# Mutating a minibinder against a pentapeptide repeat protein

The target was a pentapeptide repeat-containing protein from Chloroflexota. Its site consisted mostly of loop residues, mixing aromatic and aliphatic side chains with polar and charged ones.

Target sequence: MQQVILHKLFDAITDLVCHHNLYTTTKGDAINALARAHLFTALRQLDGQHKGLAIQFLYEANLIGAHVVADQPPTPPVLALNGADLRGLALPNANLAWAHLAVSDLSRADLRNTCLIRANLYAVDLIDADLSHANLCGANLFMADLRGANCDGADLRSAFISPSQLATVKVTEATRLPDSV

Starting minibinder, 94 residues: MSDIDPNLEVGETFTARKGGATLTVHRDENGEVHAKVEMESEDNFEDALDLVEEFFYRFGFPSYPALDKLLFPDARLTDGEKGRKIREMMRALQ

Computed backbone of the complex, before any changes:
């Protein structure tokens, strides 16, 4: 059942990319909204491991990372994940640098050893998430809920995070903290 | 969606609108950046959030205190509680 949901999602996104110019759309375009509807419907039904496969697919397809072009401001990703159900996402040892994950529910996610450099994690739910050994350098964690998150060995240098947020997470001497904390 | 100007001089104000939401960004005389988001009604929350997210993304992030007022002026909530409220509102729109 999980694999059927995932394959239907991949087929739908692939069709929108190949036949409907998804990459050239923005939030508000009908094709973009349709892609998000397919994605969010699938995420509500997928377990953590299959959510991980979905997110990995979208990231590798360059659909959820910020676009960085020299001498220009970064541009938003093609697909915004605001409001996405990513609870229990299992995506350890992954590359999610510059991923735009703002306002999603990542509670209890397994993100051990995952690269989240400059990721947008604004207002995410990370309650009880495992971020041990994750690279969060430069990540935006403003208003994220980090209660019970494991940041053992994580790299938080230059991350945007408040002292009150840090007081709620597990840290060790191996954790790298922002300079002003 | 209007473009957000990444260069803001001392005393300069930038304004962007999306639907019934307005983002105002001002660099004061001390060089501090202040951002404010206003909504005509709660129906404009998604537009307001879009403006907040584009501000964070395009400007690289200014001082933390300037951003506390974006969605919850005068609220006595922790950062985590504000984030939870934001997520609850987004789920209600799904």
């Amino acid at each position: 059942m999980q694999q059927v949901i995932l394959h239907k999602l991949f087929d739908a996104i692939t069709d929108l990319v190949c036949h409907h110019n998804l990459y050239t759309t923005t939030k508000g375009d009908a094709i973009n909204a349709l892609a998000r509807a397919h994605l969010f419907t699938a995420l509500r039904q997928l377990d953590g491991q299959h959510k991980g496969l979905a997110i990995q697919f979208l990231y590798e397809a360059n659909l959820i990372g910020a676009h960085v072009v020299a001498d220009q401001p970064p541009t938003p990703p093609v697909l915004a994940l605001n409001g996405a159900d990513l609870r229990g996402l299992a995506l350890p040892n992954a590359n999610l640098a510059w991923a735009h994950l703002a306002v999603s529910d990542l509670s209890r996610a397994d993100l051990r050893n995952t690269c989240l450099i400059r990721a947008n994690l604004y207002a995410v739910d990370l309650i009880d998430a495992d971020l041990s050994h994750a690279n969060l350098c430069g990540a935006n964690l403003f208003m994220a809920d980090l209660r019970g998150a494991n940041c053992d060995g994580a790299d938080l240098r230059s991350a945007f995070i408040s002292p009150s947020q840090l007081a709620t997470v597990k840290v060790t001497e191996a954790t790298r903290l922002p300079d002003s904390v | 969606m209007s473009d957000i100007d990444p260069n803001l001089e001392v005393g300069e104000t930038f304004t962007a609108r999306k639907g019934g939401a307005t983002l105002t960004v001002h660099r004061d005389e001390n060089g501090e950046v202040h951002a404010k988001v206003e909504m005509e009604s709660e129906d404009n929350f998604e537009d307001a959030l879009d403006l907040v997210e584009e501000f964070f993304y395009r400007f690289g992030f200014p001082s933390y205190p300037a951003l506390d007022k974006l969605l919850f002026p005068d609220a006595r909530l922790t950062d985590g509680e504000k984030g939870r409220k934001i997520r609850e509102m987004m789920r209600a729109l799904q």

All structures and rankings here came from computation, and no affinity was measured.

In the starting model, binder helix 1 paired Glu46 and Asp50 with target Lys27 and laid hydrophobic side chains against target Tyr122. Helix 2 covered target Phe142, while helix 3 formed salt bridges with target Asp125 and Asp145. Each candidate was built on and compared with the incumbent, the best design so far.

## Candidate 1: Ile86Val

Ile86Val left the ranking essentially unchanged and was not kept. In binder helix 3, isoleucine had rested against target Val103, Tyr122 and Ala123. Valine, one carbon shorter, lost Tyr122 but retained the others, suggesting that the extra reach mattered little here.

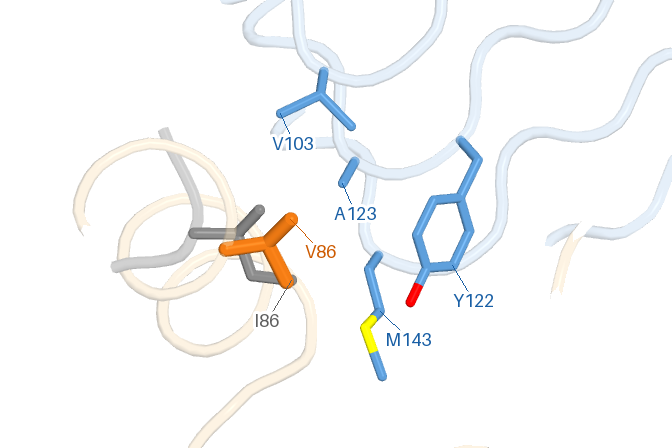
Ile86Val, with the old side chain gray, the new one orange, and target Val103, Tyr122 and Ala123 blue. In every panel, a dashed line is a polar contact in that particular model; the discussion ignores those that don't recur across predictions.

## Candidate 2: Val52Leu/Arg84Ile/Arg87Lys

Val52Leu/Arg84Ile/Arg87Lys ranked lower. Binder Val52 had contacted target Tyr122, while binder Arg84 and Arg87 had formed salt bridges with target Asp145 and Asp125, respectively. Arg87 had also hydrogen-bonded to the target backbone at Ala123 and Val124. Isoleucine carries no charge and lysine offers fewer hydrogen-bond donors, both plausible costs, but the candidate could not be placed reliably on the target.

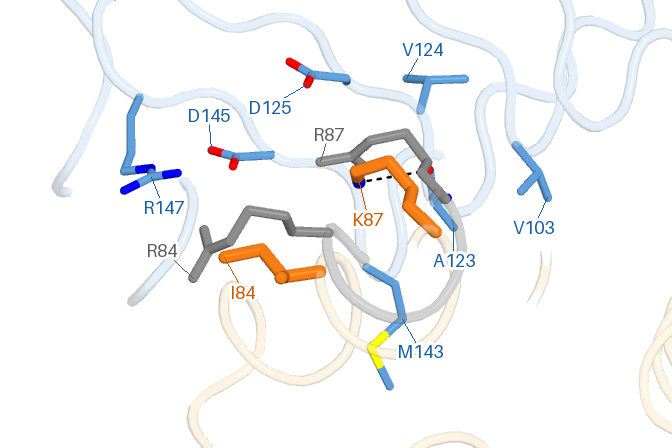
Arg87Lys and Arg84Ile near target Asp125, Asp145 and Arg147.

## Candidate 3: Glu53Asp/Arg84Ser/Ile86Phe

Glu53Asp/Arg84Ser/Ile86Phe was predicted to weaken binding. Binder Glu53 had only grazed the target around Asn82 and His100. Serine could not reproduce the salt bridge to target Asp145, and phenylalanine may have crowded the space beside target Val103. The modelled placement was too uncertain to check either explanation.

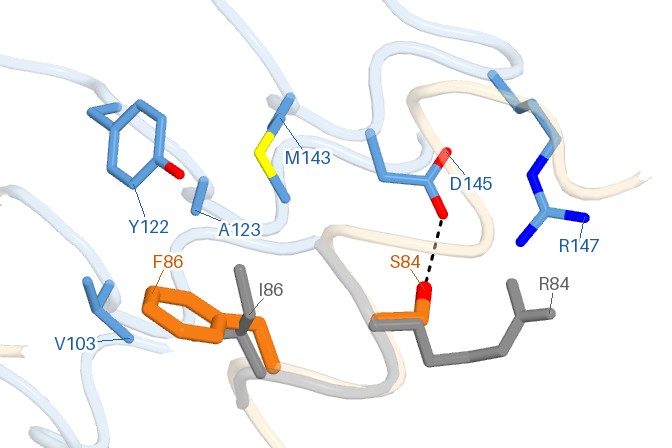
Ile86Phe and Arg84Ser with target Val103, Tyr122 and Asp145.

## Candidate 4: Val52Ile/Phe56Lys

Val52Ile/Phe56Lys fell below the incumbent. Both original helix 1 residues had leaned on target Tyr122, with Phe56 also reaching target Phe142. A charged lysine may have suited this aromatic surface poorly, although the new contacts could not be established.

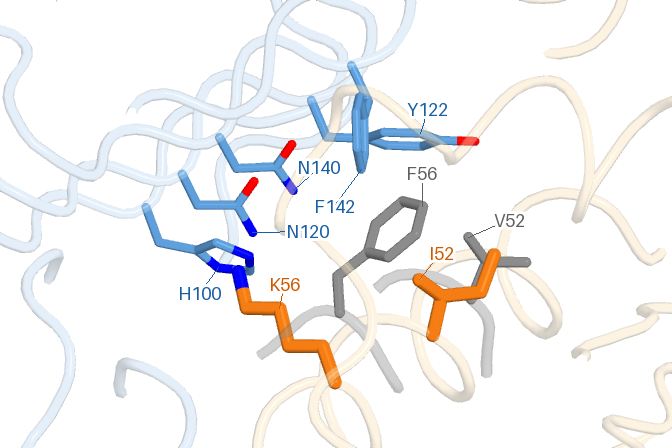
Phe56Lys and Val52Ile, overlaid on the earlier design's pose, near target Tyr122 and Phe142.

## Candidate 5: Leu67Ile

Leu67Ile ranked lower. The helix 2 leucine had sat against target Phe142, and the candidate had no dependable docking arrangement. Isoleucine branches closer to the backbone, which may have disturbed the helix or its fit against the ring.

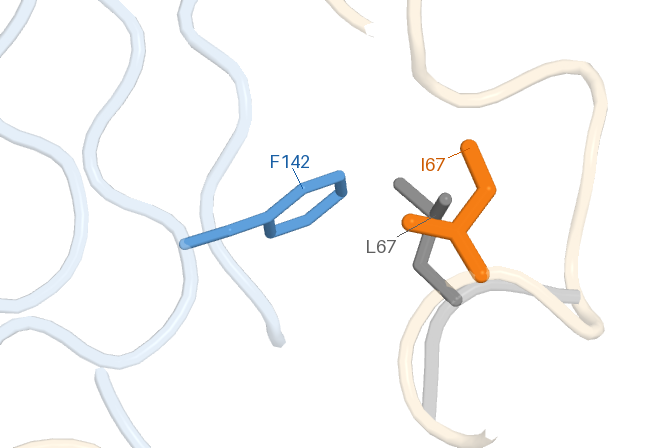
Leu67Ile beside target Phe142.

## Candidate 6: Lys82Pro

Weaker binding was predicted for Lys82Pro. Binder Lys82 had lain against target Met143, but the new complex was uncertain. Proline lacks the backbone amide hydrogen used in helical hydrogen bonds, so it may have distorted helix 3.

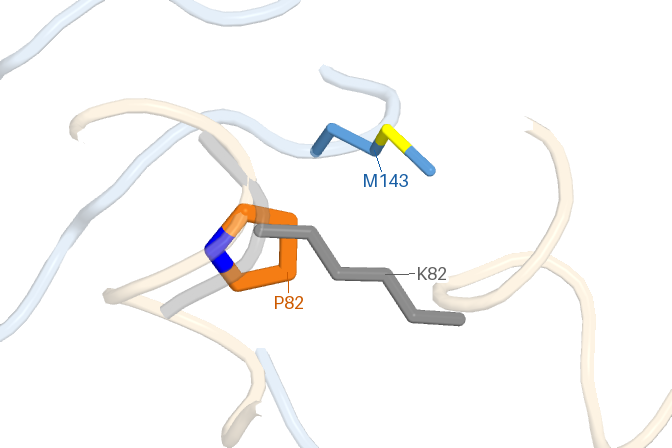
Lys82Pro beside target Met143.

## Candidate 7: Glu53Gln/Arg84Leu/Arg87Trp

Glu53Gln/Arg84Leu/Arg87Trp ranked lower, leaving the starting design as incumbent. The mutations neutralized the lightly engaged binder Glu53 and removed the arginines paired with target Asp145 and Asp125. Lost charge pairing was again plausible, but no trustworthy placement emerged and no mutation was tested alone.

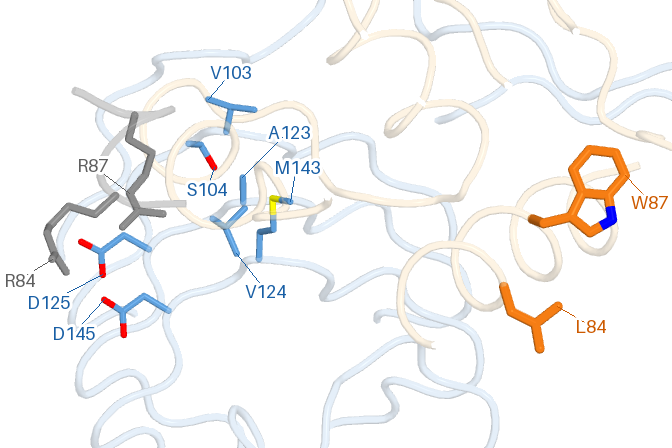
Arg87Trp and Arg84Leu, overlaid on the earlier design's pose, near target Asp125 and Asp145.

## Candidate 8: Lys36Glu/Phe61Met

Lys36Glu/Phe61Met ranked far higher and became the incumbent. Binder position 36, on strand 3, had no consistent target contact before or after. In helix 2, Phe61 had contacted target Asn140 and Phe160, whereas methionine found no stable partner in this model. A flexible side chain might have let the helices settle differently, but the contacts did not explain the gain or show which mutation caused it.

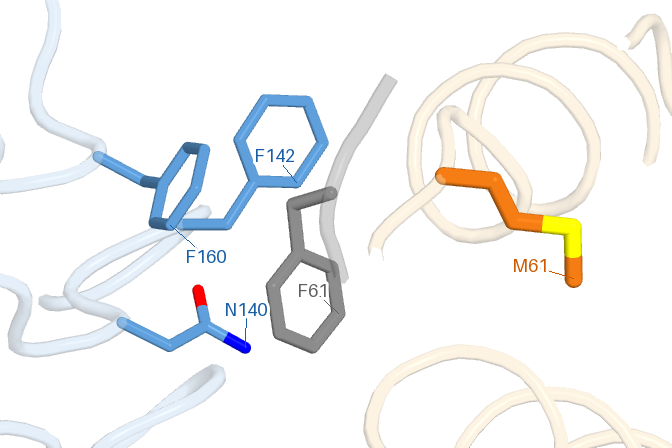
Phe61Met with target Asn140, Phe142 and Phe160.

## Candidate 9: Phe56Tyr

Phe56Tyr was predicted to strengthen binding and was carried forward. In the incumbent, binder Phe56 had come to rest on target Phe160. Tyrosine only brushed target Asn120, Asn140 and Phe160, while binder Phe72 gained contact with target Met143. The added hydroxyl may have suited the nearby asparagines, though no hydrogen bond appeared and the benefit could have been indirect.

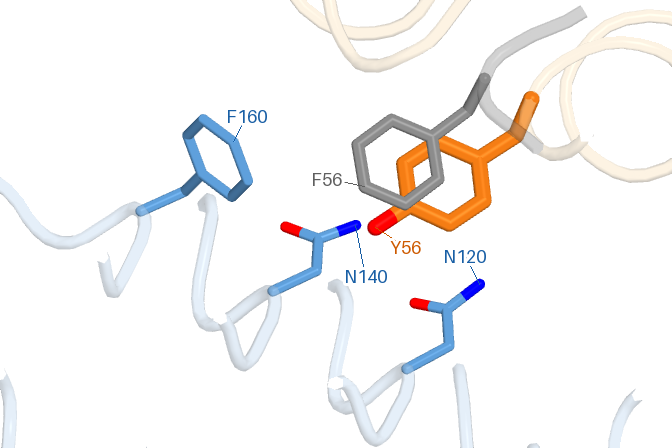
Phe56Tyr near target Asn120, Asn140 and Phe160.

## Candidate 10: Asp68Ala/Met90Leu

Asp68Ala/Met90Leu ranked lower and was dropped. Binder position 68 still contacted target Phe142 and Met143, and position 90 still met target Asn82 and Val103. Binder Ile86, however, lost target Ala123. Branched leucine may have shifted helix 3, but such similar contacts offered little explanation.

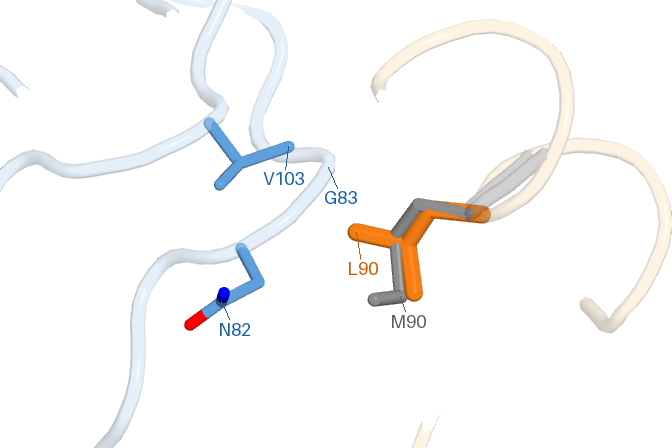
Met90Leu with target Asn82, Gly83 and Val103.

## Candidate 11: His26Trp/Pro65Asn/Gly80Val

His26Trp/Pro65Asn/Gly80Val ranked higher, and all three mutations were retained. Binder position 26 made no lasting target contact, and position 65 still only skimmed target Phe142. Valine at binder position 80 settled against target Asp145, which glycine had scarcely reached. Binder Arg84 also lost its close approach to the similarly charged target Arg147. Added packing or reduced repulsion could have helped, although no mutation's share was isolated.

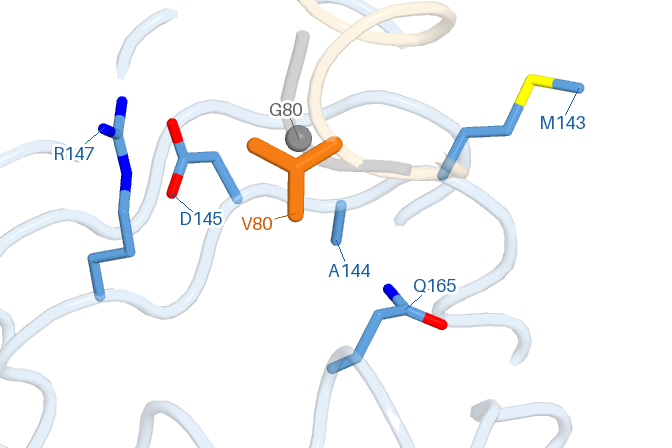
Gly80Val near target Met143, Asp145 and Arg147.

## Candidate 12: Glu53Asp/Asp68Ala/Leu70Ala

Stronger binding was predicted for Glu53Asp/Asp68Ala/Leu70Ala, which replaced the incumbent. Binder Asp53 preserved the hydrogen bond to target Asn82 and the contact with target His100 that glutamate had by then acquired. Binder Ala68 kept target Met143 but lost Phe142, and position 70 remained unengaged. Elsewhere, binder Leu49 gained target Asn82 and Val103, binder Tyr57 gained target Thr75, and binder Phe72 left target Met143.

The shorter side chains may have let helix 1 sit more snugly. Glu53Asp and Asp68Ala had each appeared in a lower-ranked candidate, showing that a combination's result need not apply to its members.

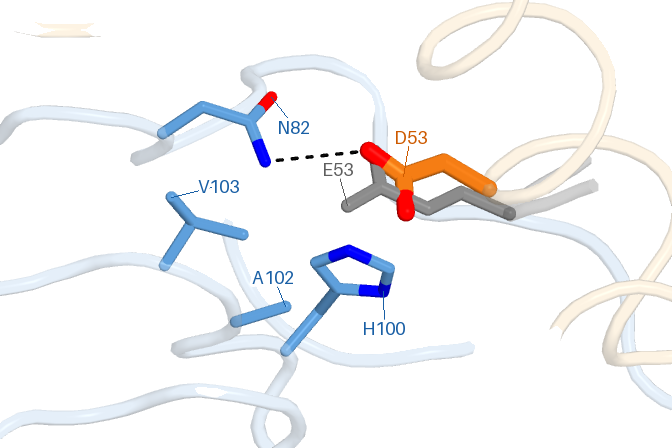
Glu53Asp with target Asn82, His100 and Val103.

## Candidate 13: Tyr57Phe/Asp79Ser

Tyr57Phe/Asp79Ser ranked below the incumbent. Without its hydroxyl, binder residue 57 lost the hydrogen bond to target His100 and its packing along target Thr75 to Pro77, keeping Ala66 and Pro74 and adding Trp98. Binder Ser79 exchanged packing against target Met143 for a hydrogen bond to its backbone and contact with target Gln165. Those additions may have been too little to offset the tyrosine's loss.

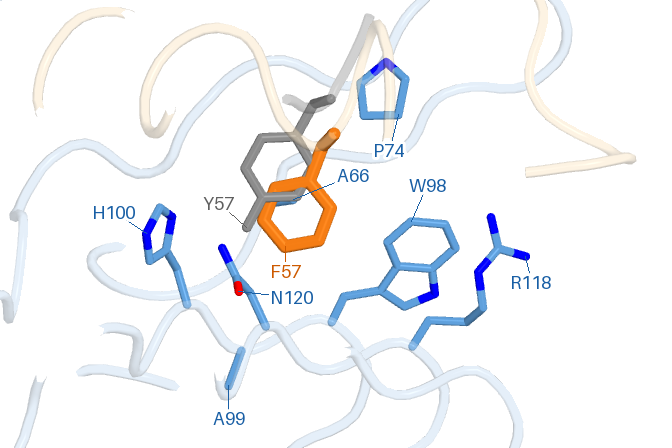
Tyr57Phe near target Ala66, Pro74, Trp98 and His100.

## Candidate 14: Met1Leu/Tyr64Trp

Met1Leu/Tyr64Trp was predicted to weaken binding greatly. Binder position 1 lost only a glancing contact with target Arg118. Binder Trp64 stayed on target Tyr122 and reached Asn140, but lacked tyrosine's hydrogen bond to target Asn120. Binder Asp53 bonded to that asparagine instead, while binder Leu49, Tyr57 and Met61 lost target Val103, Thr75 and Phe142, respectively. The larger ring may have displaced its neighbours.

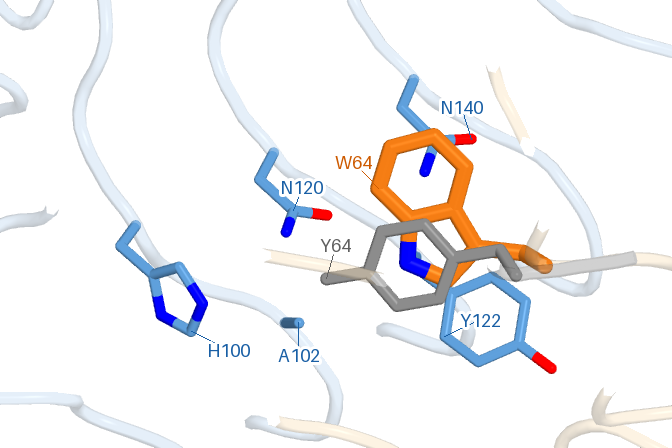
Tyr64Trp with target Asn120, Tyr122 and Asn140.

## Candidate 15: Asp53Asn/Tyr56Asn

Asp53Asn/Tyr56Asn ranked lower. Binder Asn53 hydrogen-bonded to target Asn120 rather than Asn82 and no longer rested on target His100, while position 56 remained marginal. Binder Asp50 picked up a bond to target Asn82, but binder Tyr57 lost target Thr75 and Pro76. These changes suggested a less favorable seating of helix 1.

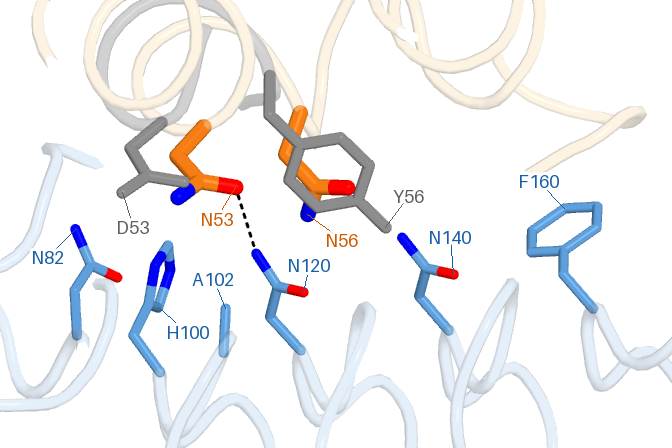
Asp53Asn and Tyr56Asn near target Asn82, His100, Asn120 and Asn140.

## Candidate 16: Asp53Val/Tyr56Phe/Ile86Leu

The ranking fell sharply with Asp53Val/Tyr56Phe/Ile86Leu. Valine's side chain could not hydrogen-bond to target Asn82, and binder Leu86 kept target Val103 but lost Tyr122. Binder Phe56 contacted target Asn140 and Phe160, yet reversed an earlier favorable mutation. Binder Tyr57 again lost target Thr75 and Pro76. New hydrophobic contacts elsewhere apparently did not compensate.

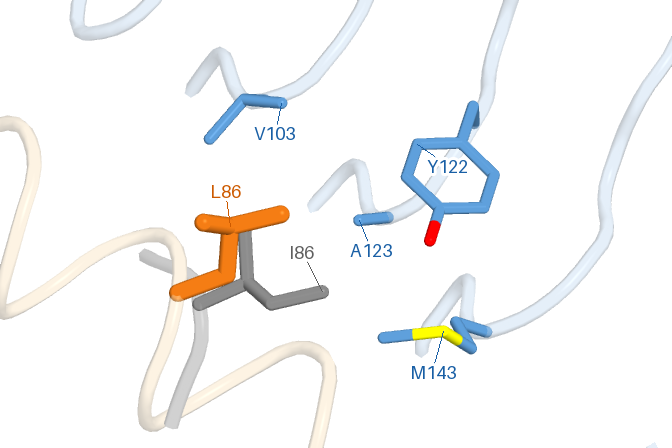
Ile86Leu with target Val103, Tyr122 and Ala123.

## Candidate 17: Met1Trp/Glu46Asp/Asp53Leu

Met1Trp/Glu46Asp/Asp53Leu ranked far lower. Binder Trp1 made no persistent contact, and binder Asp46 preserved the salt bridge to target Lys27. Leucine at position 53 replaced the hydrogen bond to target Asn82 with only faint contacts. Binder Leu49 also lost that asparagine, and binder Tyr57 lost target Thr75. The nonpolar residue at 53 seemed the likeliest cause, though it was not isolated.

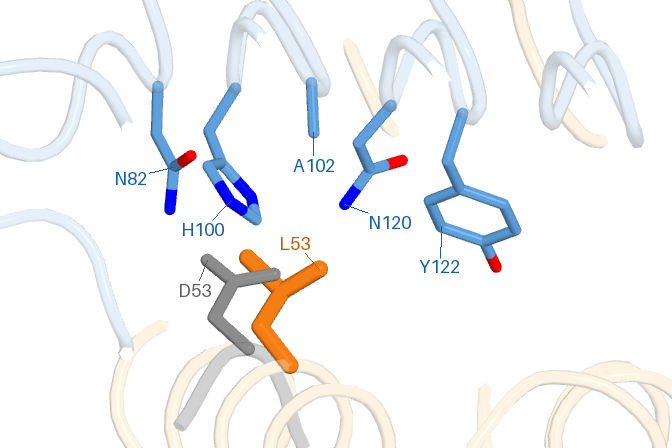
Asp53Leu near target Asn82, His100, Asn120 and Tyr122.

## Candidate 18: Lys18Asp/Asp53Trp/Gln94Asn

Much weaker binding was predicted for Lys18Asp/Asp53Trp/Gln94Asn. Binder positions 18 and 94 gave up only light contacts. Binder Trp53 spread across target Pro77, Leu79, Ala80 and His100 and hydrogen-bonded to that histidine. Meanwhile, the bond to target Asn82 disappeared, and binder Tyr57 lost its own bond to target His100 along with its contacts at Thr75 and Pro76. Tryptophan may have gained its contacts at the tyrosine's expense.

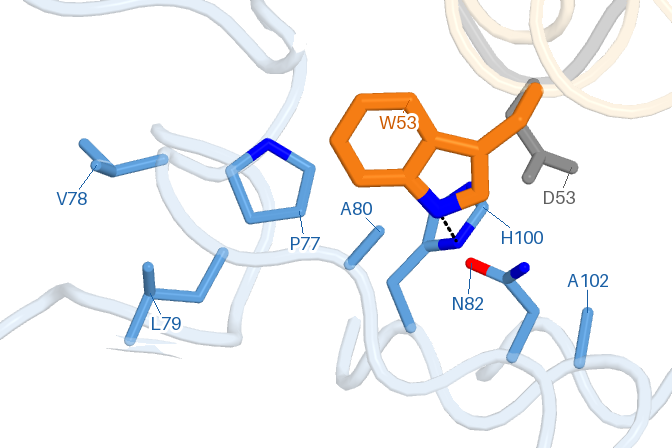
Asp53Trp with target Pro77, Leu79, Ala80 and His100.

## The resulting design

Candidate 12 was the overall best, ranking far higher than the start with a confidently predicted interface. It carried His26Trp/Lys36Glu/Glu53Asp/Phe56Tyr/Phe61Met/Pro65Asn/Asp68Ala/Leu70Ala/Gly80Val.

Final sequence: MSDIDPNLEVGETFTARKGGATLTVWRDENGEVHAEVEMESEDNFEDALDLVDEFYYRFGMPSYNALAKALFPDARLTDVEKGRKIREMMRALQ

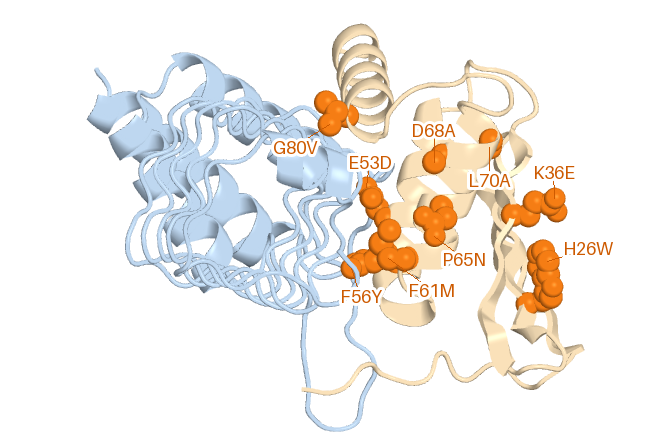
The final complex, with the target pale blue, the binder pale orange, and side chains that differ from the start as orange spheres.

## What the predictions favored for this target

On binder helix 1, the predictions favored a short acidic residue at 53, hydrogen-bonded to target Asn82, and tyrosine at 57, bonded to target His100 and lying along target Pro74 to Pro77. Acids at binder positions 46 and 50 paired with target Lys27, and binder Leu49 met target Val103. Tyrosine outranked phenylalanine at 56, the only gain traced to a single mutation.

On helix 2, the preferred design placed a flexible Met61 against target Phe142 and Phe160, Tyr64 between target Asn120 and Tyr122, and a small Ala68 against target Met143. On helix 3, hydrophobic Ile86 and Met90 covered target Val103, and Val80 met target Asp145. Arginines at binder positions 84 and 87 engaged target Asp145 and the stretch from Ala123 to Asp125, respectively, although Arg84 again lay near target Arg147 in the final model.

The predictions disfavored isoleucine at binder position 67 and proline at 82, each tested alone. Evidence from combinations also argued against replacing those arginines, putting a neutral or bulky residue at 53, removing the hydroxyl at 57, or enlarging the ring at 64. Extra hydrophobic contact was not favored when it came at the cost of the hydrogen bonds to target Asn82, His100 or Asn120.